# Side-chain swaps in a minibinder for RNA polymerase subunit beta

The target is DNA-directed RNA polymerase subunit beta from Nocardia.

Target sequence: MAMVDDTLGAITMPAELAARVRLHMQRQGIRLGPIISHPRSSRWTWLVRPDIPDDVATFARLFRAQIAVARPGGEIALPSPVRRHRGFRCWSQAPADGYRPSGMVVLTAVDACGGLSRRHRC

Starting binder sequence: SEDEQILEIILNVHQLFFTDNPRKALRAARRKFRKMNKKSPKYRRLARDLADFLKNNKVDDEPELIEEVEEFIEELEEILAQ

Computed backbone of the complex, before any changes:
Amino acid sequence: MAMVDDTLGAITMPAELAARVRLHMQRQGIRLGPIISHPRSSRWTWLVRPDIPDDVATFARLFRAQIAVARPGGEIALPSPVRRHRGFRCWSQAPADGYRPSGMVVLTAVDACGGLSRRHRC
Amino acid sequence: SEDEQILEIILNVHQLFFTDNPRKALRAARRKFRKMNKKSPKYRRLARDLADFLKNNKVDDEPELIEEVEEFIEELEEILAQ
């Protein structure tokens, strides 16, 4: 279990969108950082550096786009070797060296893939 | 303020997908939602957004959590049917 703080945040989105975002980031030469898969709910979660503006308009827009952001001071459940937690969380991209992309970089990639508005080809 | 109430409700619903204690987060969201001004146009809009989000973002298959999510969806749908 990890806590959201100045250095750790999370963004979750539907898995189909996440696959497009992953490909987009790779094409742009952006390191992915750790990604958690939630196979039963068909979602992926990026671990990020938290830099997303904390306002109602931003979070409401993300909410309507099926994108959730971990709350400041909240917790993030990580994959465990002991599989007694919900959803069979597993690493789609394992952590290696402490790197995490900017949350805004991930959201920009989401926008480029059409996840926040009427889409354009990414 | 009303915007702060809305933000707290959204953030608690988001927490369903990050925490190992999703029932606590769900109960907080329901409690805060029930405290909103029911005559506000933002109340019905938030109810619609919450119902859409919860229907389209399935929680893990814990029977008690699933049941509580479905109960909240039913509450939201009753509001929207008025």
């Amino acid at each position: 279990m990890a806590m959201v703080d100045d250095t750790l945040g999370a963004i979750t989105m539907p898995a189909e969108l996440a696959a497009r975002v992953r490909l987009h980031m790779q094409r742009q030469g952006i390191r992915l950082g750790p990604i958690i898969s939630h196979p039963r709910s068909s979602r992926w979660t990026w671990l990020v550096r938290p830099d997303i503006p904390d306002d109602v308009a931003t979070f409401a827009r993300l909410f309507r786009a099926q994108i959730a952001v971990a709350r400041p001071g909240g917790e993030i459940a990580l994959p465990s070797p002991v599989r007694r937690h919900r959803g069979f969380r597993c690493w789609s991209q394992a952590p290696a060296d402490g790197y995490r992309p900017s949350g805004m970089v991930v959201l920009t990639a989401v926008d480029a893939c059409g996840g926040l508005s009427r889409r354009h080809r990414c | 303020s009303e915007d702060e109430q809305i933000l707290e409700i959204i953030l608690n619903v988001h927490q369903l997908f990050f925490t190992d204690n999703p029932r606590k987060a769900l109960r907080a969201a329901r409690r805060k939602f029930r405290k909103m001004n029911k005559k506000s146009p933002k109340y019905r809009r938030l109810a619609r957004d919450l119902a859409d989000f919860l229907k389209n973002n399935k929680v893990d298959d814990e029977p008690e959590l699933i049941e509580e999510v479905e109960e909240f969806i039913e509450e939201l749908e009753e509001i929207l049917a008025q």

All structures and changes in binding described here come from computation, not from experiment.

## Variant 1: E8A + F18Y + L50E

In the binder's first helix, E8 forms a salt bridge with target R71, and F18 nestles against target strands around T12, T45 and A70. In its third helix, L50 touches target F63. What follows from swapping all three?

Prediction: The variant is predicted to bind far worse, and the starting design remains the parent sequence. No reliable bound arrangement emerges, so contacts cannot identify a cause, though a charge beside the nonpolar F63 is a plausible liability.

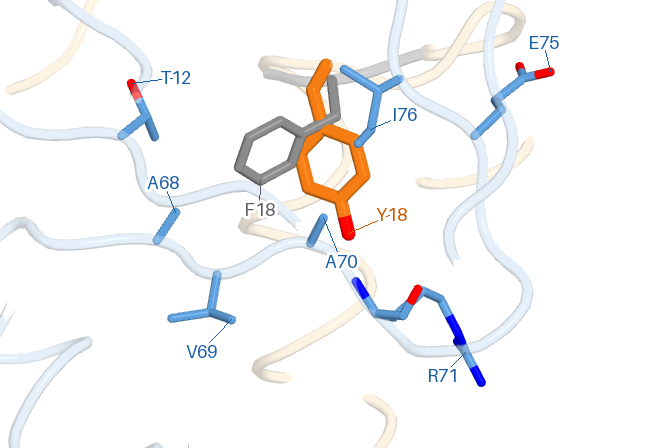
F18Y overlaid on the starting pose near target T12, A68 and A70, with the old side chain gray, the new one orange and target residues blue. Each close-up shows one of several predicted models, with close polar atoms joined by dashes; some don't hold up in repeat predictions, and the text doesn't count them.

## Variant 2: L11N + H14D + N56R

On the first helix, L11 touches target F59 and R71, while H14 meets target F63 and A68 and hydrogen-bonds to the V69 backbone. On the third, N56 grazes target Q66. How do these swaps affect binding?

Prediction: This design is predicted to bind far better and becomes the parent sequence. Binder N11 keeps only R71, D14 keeps A68 and the V69 bond, and R56 settles against Q66, although binder E8 loses its salt bridge. A short aspartate may suit the target's backbone here, but no single swap can be credited.

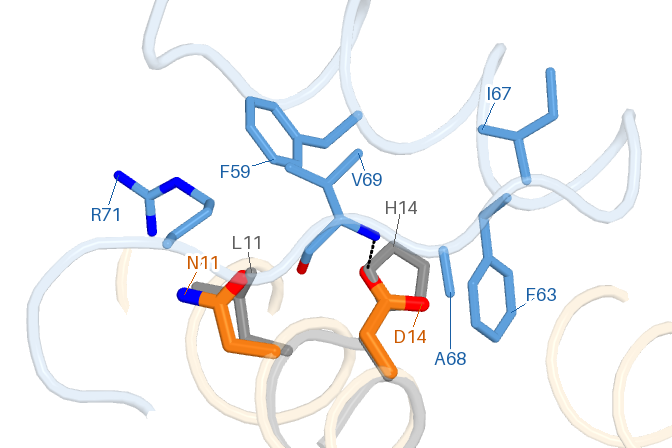
H14D and L11N beside target F59, F63, A68, V69 and R71.

## Variant 3: D14Y + F17A + F18L

Along the first helix, D14 bonds to the target's V69 backbone, F17 leans on target R43, and F18 covers the strand surface. What happens when position 14 gains a ring and the other two lose theirs?

Prediction: Far worse binding is predicted. Binder Y14 bonds to the backbones of target F63 and I67 instead, A17 only skims target H38, and L18 retains just a backbone bond to target A77. Losing the V69 bond along with so much packing may be responsible.

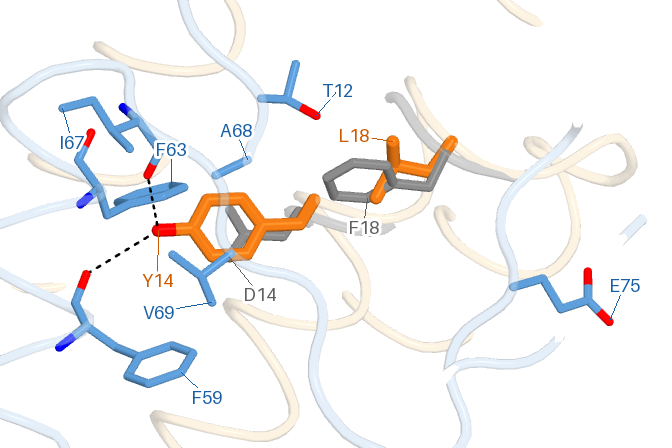
F18L and D14Y near target T12, F63, I67 and V69.

## Variant 4: Q15L + L50Y

Q15, in the first helix, lies against target G74 and E75 and hydrogen-bonds to the E75 backbone. Binder L50 rests on target F63. How do leucine and tyrosine fare in their places?

Prediction: The pair is predicted to bind far worse. Binder L15 hardly reaches E75 and N11 leaves target R71, while Y50 still meets F63. A poorly fitting branched side chain at 15, extra bulk at 50, or both could explain it.

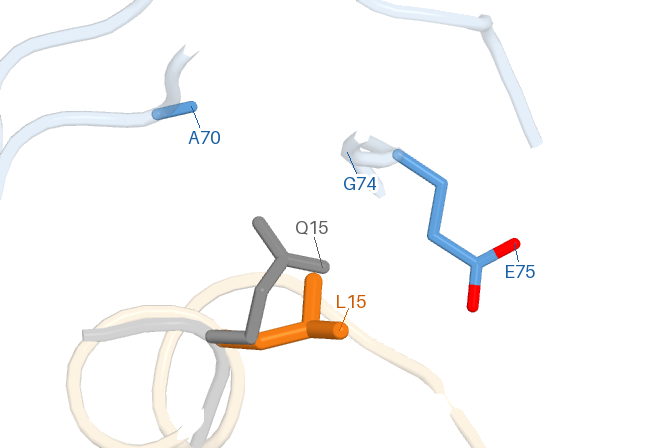
Q15L beside target A70, G74 and E75.

## Variant 5: Q15M

Binder Q15 offers both packing and a hydrogen bond at target G74 and E75. What if methionine, unbranched but nonpolar, replaces it?

Prediction: Binding is predicted to stay about the same, so Q15 stays. M15 preserves the packing without the bond, suggesting that fit matters more here than the amide does.

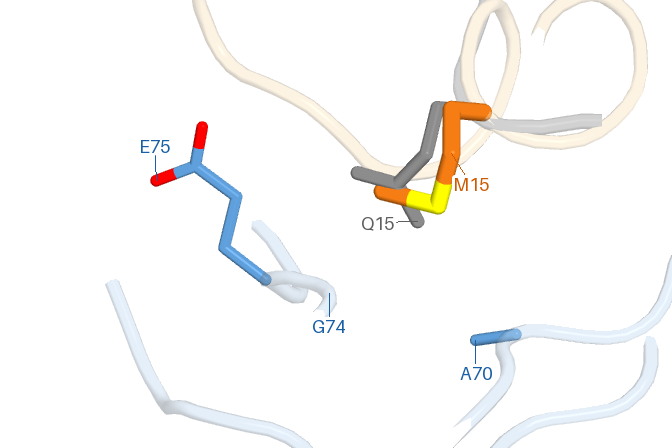
Q15M with target A70, G74 and E75.

## Variant 6: D20E

In the loop after the first helix, D20 touches target M1 and forms a salt bridge with target R89. Does a longer acid change anything?

Prediction: Predicted binding is essentially unchanged, and the swap is not kept. Binder E20 touches target M1 and A77 but lacks the salt bridge, which may be dispensable or offset by the new packing.

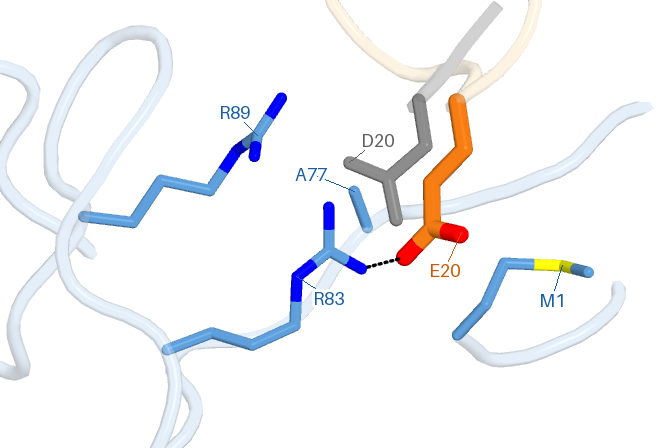
D20E near target M1, A77 and R89.

## Variant 7: D49M

D49, on the third helix, contacts target F63 and R64 and pairs with the latter's charge. What does an uncharged methionine do there?

Prediction: The variant is predicted to bind about as well as the parent sequence, which keeps D49. M49 lies against target A60, F63 and R64, so added nonpolar contact may repay the lost salt bridge.

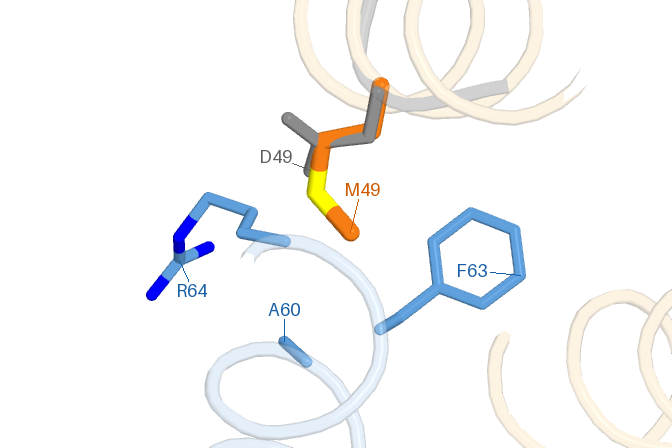
D49M beside target A60, F63 and R64.

## Variant 8: L7A + N11H + D14E

In the first helix, L7 sits on target V56 and F59, N11 on target R71, and D14 on target A68, bonded to V69. How does reshaping this face turn out?

Prediction: It is predicted to bind worse. Binder A7 trades its hydrophobic contacts for a backbone bond to R71, H11 only brushes that loop, and E14 forms a salt bridge with R71 but drops the V69 bond. The new polar contacts apparently fail to cover the losses.

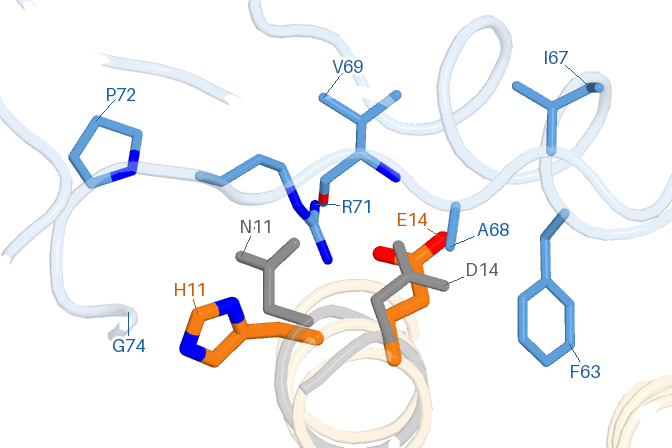
D14E and N11H near target F63, A68, V69 and R71.

## Variant 9: L50V + F53E

Third-helix residues L50 and F53 both touch target F63, and F53 also reaches target Q66. What comes of shrinking one and charging the other?

Prediction: Little changes in predicted binding, and the parent sequence stands. Binder V50 and E53 both still meet F63, though E53 misses Q66. Keeping F63 covered may count for more than having a ring at 53.

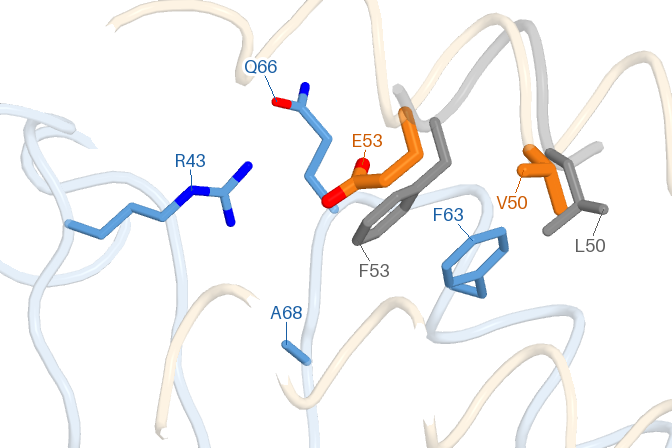
F53E and L50V with target R43, F63, Q66 and A68.

## Variant 10: L50D + N57E

Binder L50 contacts target F63. N57, in the loop after the third helix, hydrogen-bonds to target R43 and touches target Q66. How are two acids received?

Prediction: The design is predicted to bind far worse. The binder shifts, and neither new residue holds a lasting contact. Aspartate is probably costly to strip of water beside F63, and losing the R43 bond may add to that.

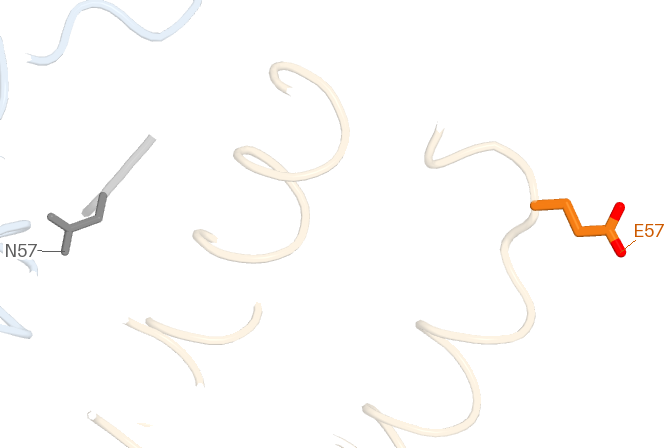
N57E, with the earlier binder overlaid on the variant's pose.

## Variant 11: L7F + F53I + D60R

Binder L7 touches target V56 and F59, F53 touches target F63 and Q66, and loop residue D60 lies against target R86. What is the combined effect of these swaps?

Prediction: Binding is predicted to be far worse, even though F7 adds contacts with target D54 and R71, and I53 keeps both partners. Binder R60 ends up near target R89, so charge repulsion is one possible cause and crowding by F7 another.

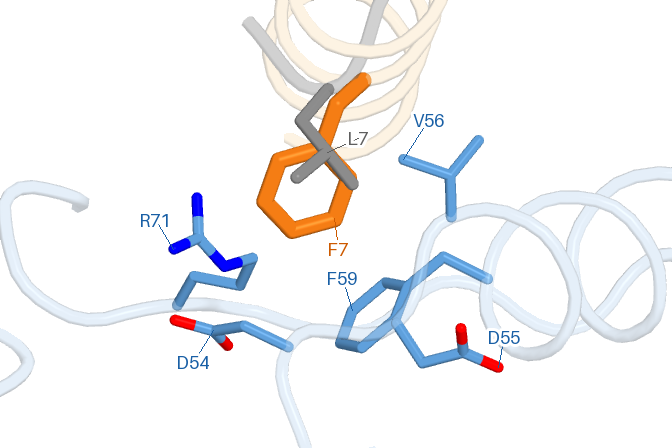
L7F among target D54, V56, F59 and R71.

## Variant 12: Q15A + D20N + D49W

Binder Q15 bonds to the target's E75 backbone, while binder D20 and D49 form salt bridges with target R89 and R64. What if all three change together?

Prediction: This combination is predicted to bind far worse, with no dependable placement to inspect. Each position tolerates a different single swap, so either the losses accumulate or these particular replacements fit poorly.

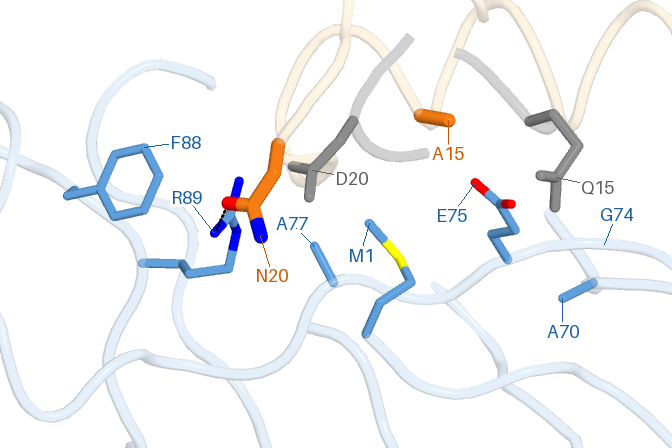
D20N and Q15A near target M1, G74, E75 and R89.

## Variant 13: D14E

Binder D14 touches target A68 and bonds to the V69 backbone. What does one extra methylene do on its own?

Prediction: Worse binding is predicted. E14 keeps both contacts and adds target F63, but binder Q15 and N57 lose packing against target E75 and Q66. Those losses also occur in neutral variants and explain little, so the shorter acid may simply fit the spacing better.

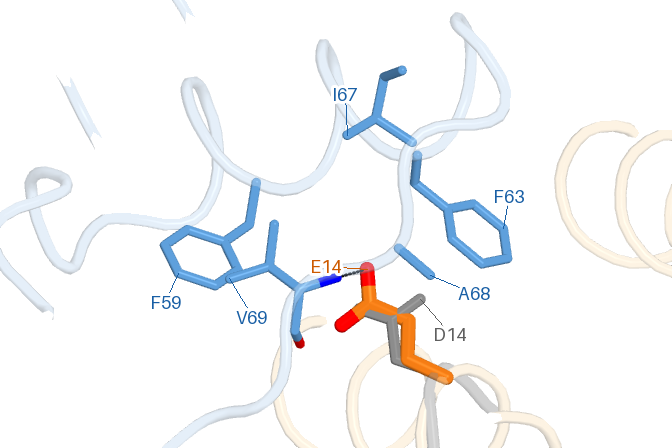
D14E beside target F63, A68 and V69.

## Variant 14: F18L + V59A

Binder F18 spreads over target A10, T12, T45, A68, V69 and A70, with a backbone bond to target A77. The binder's loop residue V59 has no lasting contact. How do smaller side chains compare?

Prediction: The variant is predicted to bind better, and both swaps enter the parent sequence. L18 keeps only A70 and the A77 bond, A59 grazes target S41, and binder D61 regains contact with target R40. The contacts do not readily explain the gain, though less bulk may let the binder seat more comfortably.

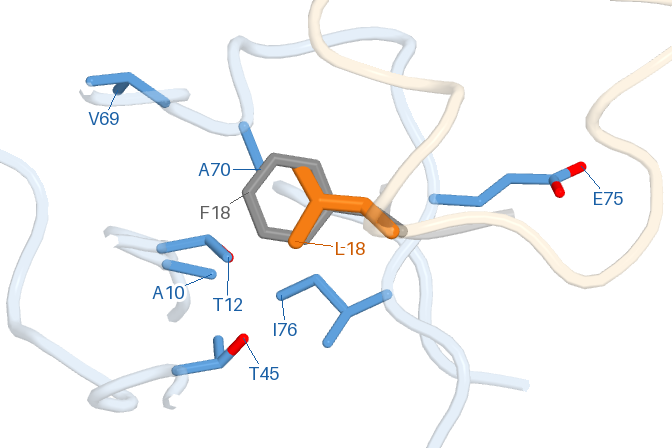
F18L near target A10, T12, T45 and A70.

## Variant 15: F17N

Near the end of the first helix, F17 rests against target R43. What happens with a small polar residue there?

Prediction: Better binding is predicted, and N17 is carried forward. It only brushes target H38, S41 and R43, but binder R56 gains a backbone hydrogen bond to R43, and binder N57 now presses against that arginine. Removing the ring may free R43 for these partners.

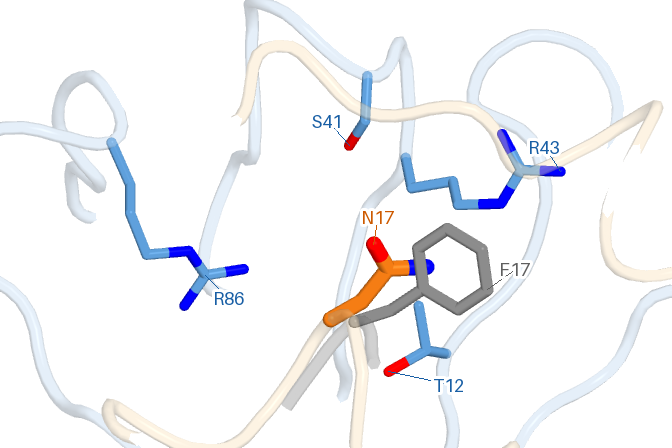
F17N with target T12, S41, R43 and R86.

## Variant 16: D14Y + T19Q + L50V

Binder D14 bonds to the target's V69 backbone, loop residue T19 bonds to target E75, and L50 touches target F63. Where do these swaps leave binding?

Prediction: The result is predicted to bind far worse. Y14 lies against target F63, A68 and V69 without the bond, Q19 and V50 make only glancing contacts, and binder Q15 and L18 lose their packing. Tyrosine may push the helix off the strand, although its effect is not isolated.

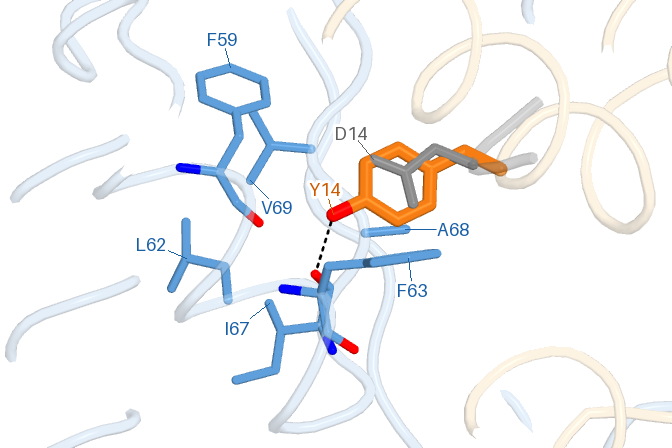
D14Y beside target F63, A68 and V69.

## The resulting design

The best design overall carries L11N + H14D + F17N + F18L + N56R + V59A and is predicted to bind far better than the start.

Final sequence: SEDEQILEIINNVDQLNLTDNPRKALRAARRKFRKMNKKSPKYRRLARDLADFLKRNKADDEPELIEEVEEFIEELEEILAQ

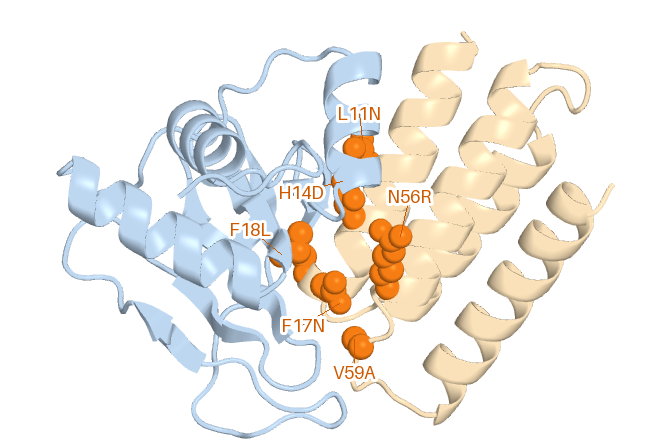
The final complex, with the target pale blue, the binder pale orange and side chains that differ from the start as orange spheres.

## What this target wants

Along the target's A68 to A77 stretch, the predictions favor a short hydrogen-bond acceptor at binder position 14. Aspartate outperforms glutamate, and both tyrosine-containing variants fare far worse. Position 15 accepts unbranched glutamine or methionine, while T19 supplies a bond to target E75. Binder N11 and L18 are favored too, as are R56 and A59 elsewhere, though each is supported only in combination.

Around target R43, the predictions prefer asparagine to phenylalanine at binder position 17, with R56 and N57 engaging the arginine.

The target helix bearing V56, F59 and F63 is covered by nonpolar binder residues L7, I10, V13, L50 and F53. Position 49 takes aspartate or methionine, and 53 tolerates glutamate alongside V50. Combined swaps suggest avoiding acids or tyrosine at 50, large size changes at 7, and positive charge at 60 near target R89. Overall, the predictions favor compact side chains that preserve the bond to target V69 over bulky ones that merely touch more residues.